The site on methionine sulfoxide reductase MsrA from Acinetobacter baumannii posed a problem of mixed chemistry: a binder had to cover leucines, prolines and aromatic rings while accommodating the charged and polar side chains around them. All structures and effects on binding described here were computed, not measured.

Target: MQQALFGGGCFWCVEAVFLQIRGVEKVTSGYAGGHTTHPTYEQVCQGDTQHAEVVLIDFDEQQVTYSQLLDVFFATHDPTTLNRQGNDIGTQYRSVIYYFNEEQKQAAEHTIQTLKDDDLDIVTELSPAPTFYPAEDYHQNYYEKNPSQGYCNFAIPPKLLKLHSKFQHLMKN

Starting minibinder: QFLGLSEKQSAILAIMISFIDKAKSSKDEVSDEWIKETLKYAKSKDYSEEVYEYAKQMVKELDDPKIIKVLKKVIKILQ

Below, Leu19, Gln20 and all residues numbered above 140 are the target's; the others, including Ile20, are the binder's.

## Variant 1: position 6

Proline went in place of Ser6, a loop residue resting on the target's Pro147. Predicted binding was much stronger, and this became the working design. Pro6 touched both Tyr143 and Pro147, and Gly4 gained a backbone hydrogen bond to Glu144. The ring probably added nonpolar contact while stiffening the loop.

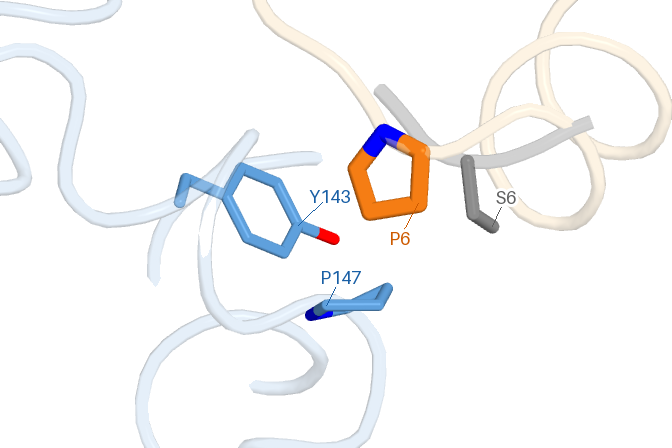
Proline (orange) in place of Ser6 (gray), with the target's Tyr143 and Pro147 (blue). Here and below, any dashes link polar atoms that lie close in one sampled model; the description keeps to bonds found in a majority of the models.

## Variant 2: position 9

Methionine was tried in place of Gln9, which lay against Asn153 from the first helix. Computed binding hardly moved, and the edit was dropped. Met9 also reached Pro157, without evident benefit.

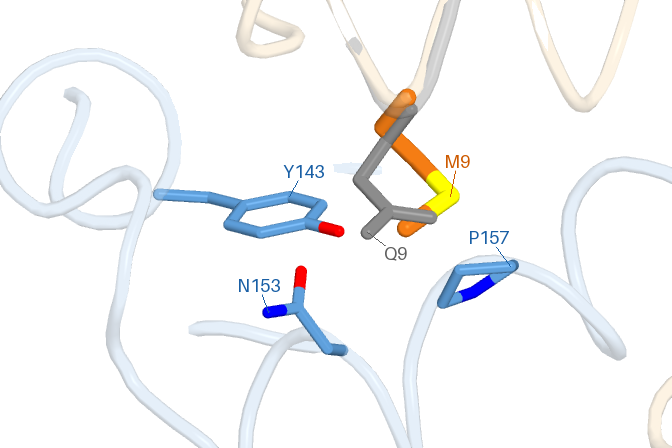
Methionine in place of Gln9, with Tyr143, Asn153 and Pro157.

## Variant 3: position 57

The third helix received arginine in place of Gln57, which touched Pro158. Predicted affinity was about the same, so glutamine stayed. Arg57 added packing on Phe154 and a hydrogen bond to its backbone, gains perhaps offset by the cost of ordering a long side chain.

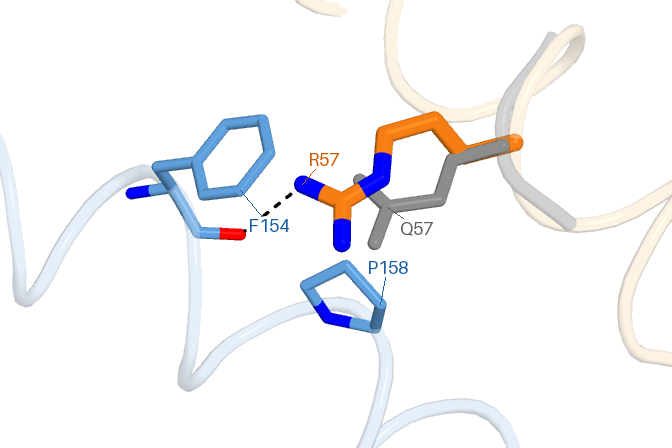
Arginine in place of Gln57, with Phe154 and Pro158.

## Variant 4: positions 3, 54 and 62

Glutamine went in place of Leu3, threonine in place of Tyr54 and glutamine in place of Leu62. Leu3 had contacted Gln20 and Lys172, and Leu62 Lys162; Tyr54 had covered Pro157 and Pro158 and hydrogen-bonded to the Asn153 backbone. The calculation strongly disfavored the set. Gln3 kept its partners and Gln62 bonded to Ser165, but Thr54 only grazed the target. Uncovering the prolines was a plausible cause, though not isolated.

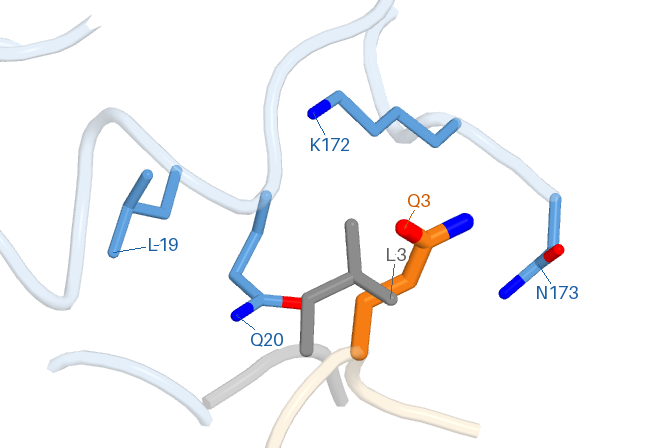
Glutamine in place of Leu3, with Gln20 and Lys172.

## Variant 5: positions 9 and 57

This variant combined methionine in place of Gln9, beside Asn153, with arginine in place of Gln57, beside Pro158. Predicted binding was essentially unchanged, and the pair was set aside. The contacts with Pro157 and Phe154 reappeared, while Leu13 left Leu160.

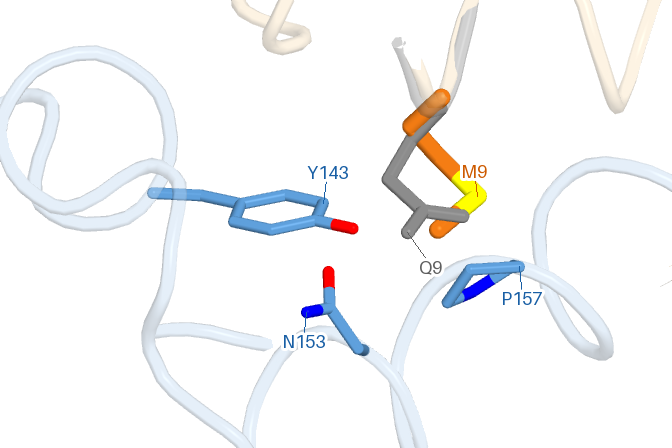
Methionine in place of Gln9, near Asn153 and Pro157.

## Variant 6: positions 2, 54 and 58

The edits were asparagine in place of Phe2, serine in place of Tyr54 and tyrosine in place of Met58. Phe2 had touched Gln20, Leu160 and Met171; Tyr54, the proline pair; and Met58, Pro158, Leu161 and Lys162. Computed binding went down sharply. The binder could not be placed reliably, so no contacts explained the loss, though disturbing three packing residues together may have been too much.

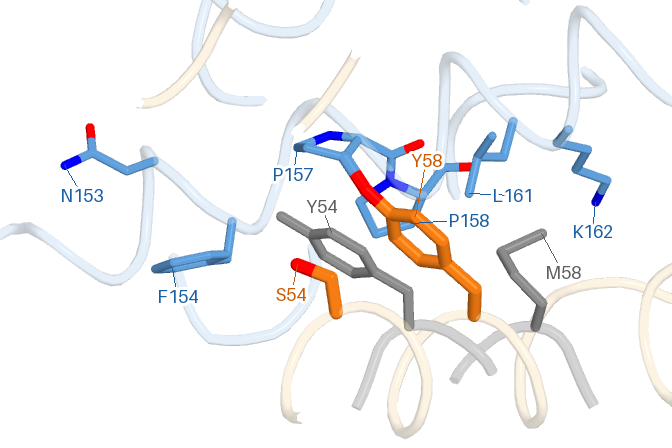
Tyrosine in place of Met58 and serine in place of Tyr54, with Pro157, Pro158, Leu161 and Lys162.

## Variant 7: positions 3, 6 and 24

Proline went in place of Leu3, whose backbone bonded to Gln20; serine in place of Pro6, on Tyr143 and Pro147; and glutamine in place of Lys24, bonded to the Ser165 backbone. Predicted affinity was far lower. Gln24 kept its bond, but Pro3, lacking an amide hydrogen, made none to Gln20. Ser6 scarcely reached Pro147, and Gly4 lost Glu144, suggesting that the loop had been unseated.

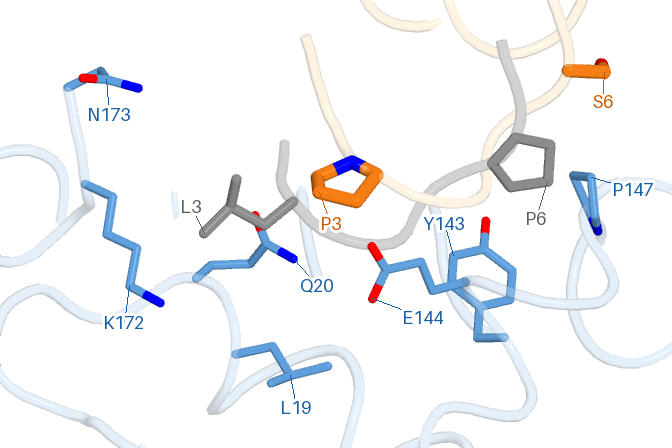
Proline in place of Leu3 and serine in place of Pro6, with Gln20, Tyr143, Glu144 and Pro147.

## Variant 8: position 57

Tyrosine was tried in place of Gln57, the neighbor of Pro158. It was predicted to weaken binding greatly. Tyr57 still touched Pro158, but the distant N-terminal loop lost contacts with Lys172, Glu144 and Tyr143. The bulky ring may have shifted the whole binder.

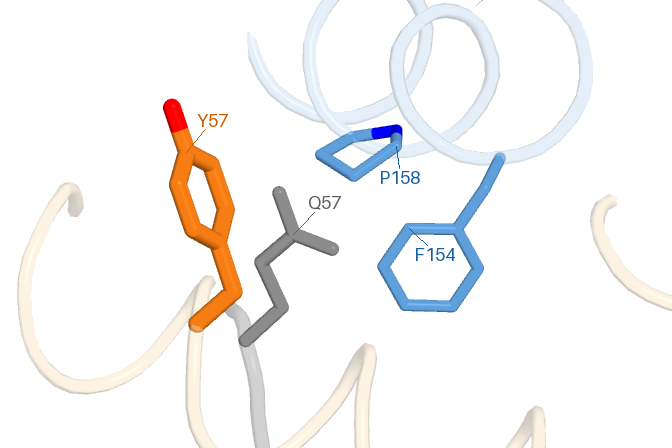
Tyrosine in place of Gln57, with Phe154 and Pro158.

## Variant 9: positions 3 and 57

Isoleucine in place of Leu3, which contacted Gln20 and Lys172, accompanied arginine in place of Gln57, on Pro158. Computed binding went up, and both edits entered the working design. Ile3 additionally reached Leu19, and Arg57 again engaged Phe154. Since arginine alone had been neutral, the gain probably came from isoleucine's fit, or from the pairing.

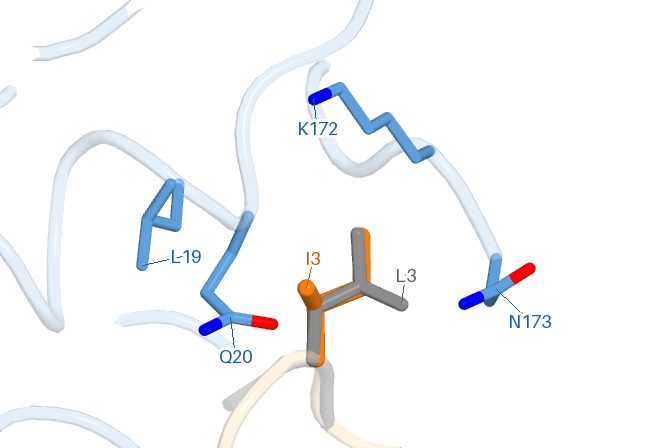
Isoleucine in place of Leu3, with Leu19, Gln20 and Lys172.

## Variant 10: positions 3, 4 and 67

Glutamine went in place of Ile3, on Leu19 and Lys172; serine in place of Gly4, backbone-bonded to Glu144; and threonine in place of Ile67, which just brushed Ser165. Predicted binding was weaker. Gln3 lost Leu19, Ser4 touched Glu144 without the bond, and Thr67 made no lasting contact. Either loss in the loop could have contributed.

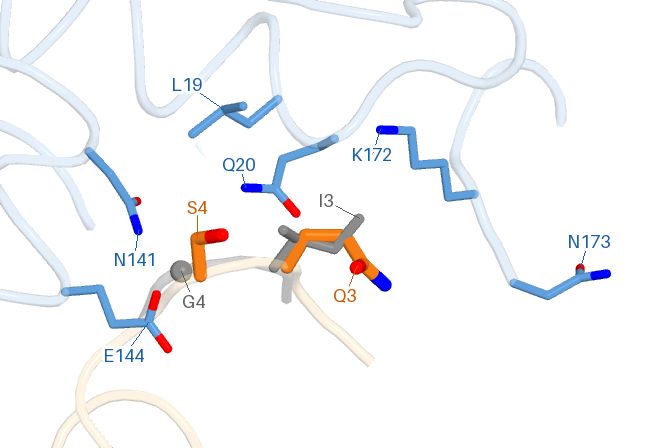
Glutamine in place of Ile3 and serine in place of Gly4, with Leu19, Glu144 and Lys172.

## Variant 11: positions 3 and 6

Glutamate in place of Ile3, against Leu19 and Lys172, came with serine in place of Pro6, against Tyr143 and Pro147. The pair was heavily disfavored by the calculation. Glu3 formed a salt bridge with Lys172 but left Leu19, and Ser6 missed Tyr143. The charge pair apparently could not make up for lost packing and rigidity.

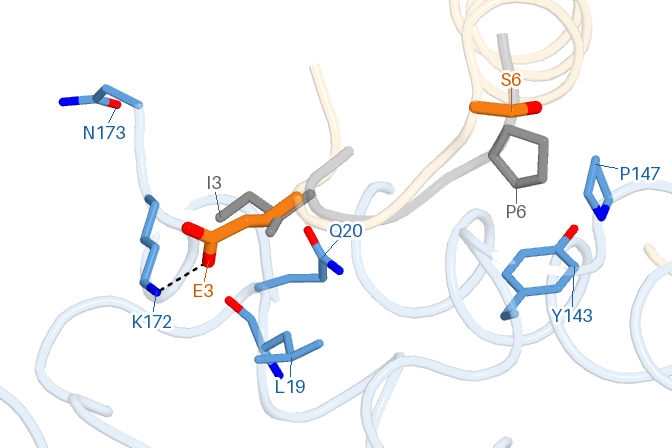
Glutamate in place of Ile3 and serine in place of Pro6, with Leu19, Tyr143, Pro147 and Lys172.

## Variant 12: positions 24, 54 and 75

This variant had glutamine in place of Lys24, bonded to Ser165; leucine in place of Tyr54, over the prolines; and valine in place of Ile75, which had no regular target partner. Predicted affinity stayed level, and none was adopted. Gln24 preserved its bond, while Leu54 lost the one to Asn153 but covered Pro157, Pro158 and Leu161. Nonpolar bulk therefore seemed more important here than tyrosine's hydroxyl.

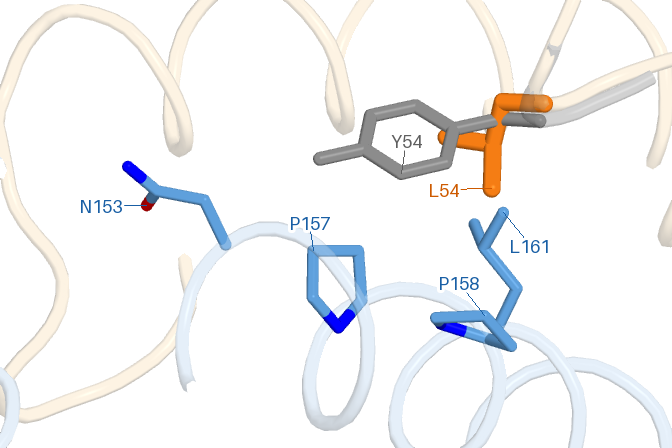
Leucine in place of Tyr54, with Asn153, Pro157, Pro158 and Leu161.

## Variant 13: position 4

Asparagine went in place of Gly4, the backbone partner of Glu144. The calculation showed little difference, so glycine remained. Asn4 hydrogen-bonded to Asn141 and Glu144 and touched Leu19, but Ile3 lost Lys172 and Gln1 lost Asn173, possibly an even trade.

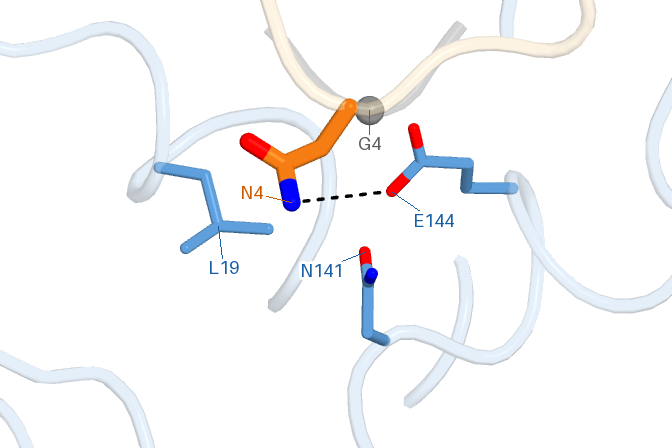
Asparagine in place of Gly4, with Leu19, Asn141 and Glu144.

## Variant 14: positions 5, 17 and 24

Valine went in place of Leu5, on Tyr143 and Leu160; valine in place of Ile17, on His164; and glutamine in place of Lys24, bonded to Ser165. Predicted affinity was slightly higher, and all three joined the working design. Val5 gave up Leu160, the other two kept their partners, and Phe2 and Ile20 gained His164 and Ser165, respectively. The binder may have settled a little differently, but no single edit could be credited.

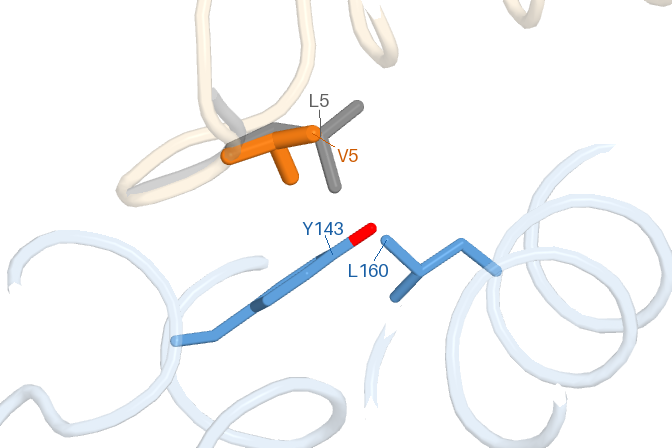
Valine in place of Leu5, with Tyr143 and Leu160.

## Variant 15: positions 16 and 57

Valine in place of Met16, which touched Leu161, was paired with tyrosine in place of Arg57, which engaged Phe154 and Pro158. Computed binding went down. Val16 retained Leu161, but Tyr57 lost Phe154, and Ile20 and Gln24 parted from Ser165. This fitted the earlier result for tyrosine, although the shorter valine may also have contributed.

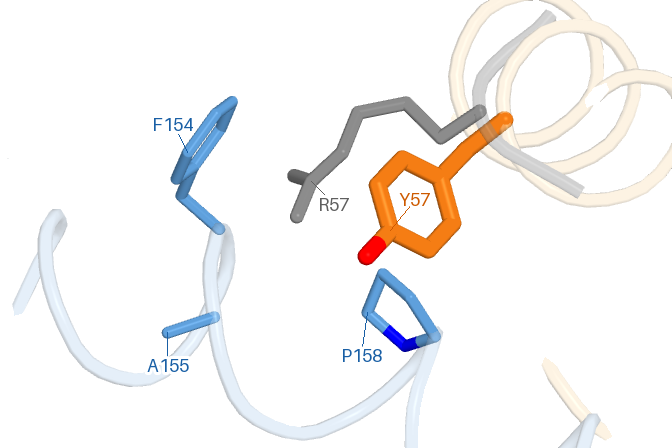
Tyrosine in place of Arg57, with Phe154, Ala155 and Pro158.

## Variant 16: position 5

Methionine was tried in place of Val5, which leaned on Tyr143. Predicted binding was similar, and valine stayed. Met5 restored the contact with Leu160, suggesting that reaching it from here mattered little.

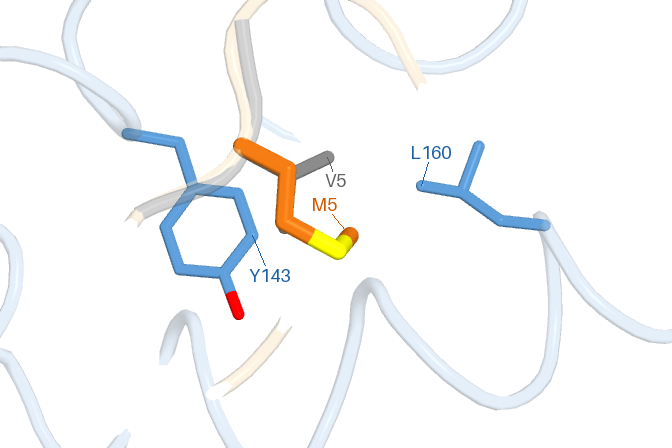
Methionine in place of Val5, with Tyr143 and Leu160.

## What the predictions favored

Variant 14 was the best design, with far stronger predicted binding than the start. It carried Ile3, Val5, Pro6, Val17, Gln24 and Arg57 in a confidently modelled interface.

Final sequence: QFIGVPEKQSAILAIMVSFIDKAQSSKDEVSDEWIKETLKYAKSKDYSEEVYEYAKRMVKELDDPKIIKVLKKVIKILQ

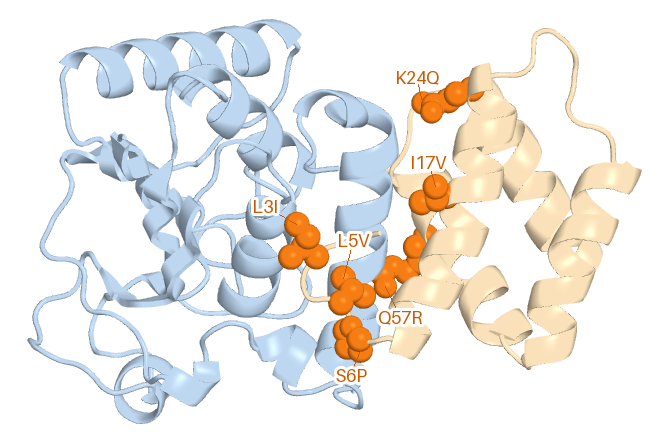
The final complex, with the target pale blue, the binder pale orange and side chains that differ from the start as orange spheres.

In the binder's N-terminal loop, the predictions most clearly favored proline at position 6, against Tyr143 and Pro147. They also favored isoleucine at 3 (tested alongside Arg57), with its backbone bonded to Gln20. Phe2 spanned Leu160, His164 and Met171, position 4 accepted glycine or asparagine, and position 5 accepted several nonpolar side chains.

On the helices, Leu13, Met16, Ile20, Tyr54 and Met58 covered the patch formed by Pro157, Pro158 and Leu161, and position 54 appeared to need a sizeable hydrophobic group. At the edges, long polar side chains suited the calculation: glutamine or lysine at 24, and arginine or glutamine at 57.

The predictions argued against tyrosine at 57 and serine at 6. Combinations containing small polar residues at 54, or polar residues or proline at 3, were also disfavored. An added hydrogen bond or salt bridge was no guarantee of stronger computed binding.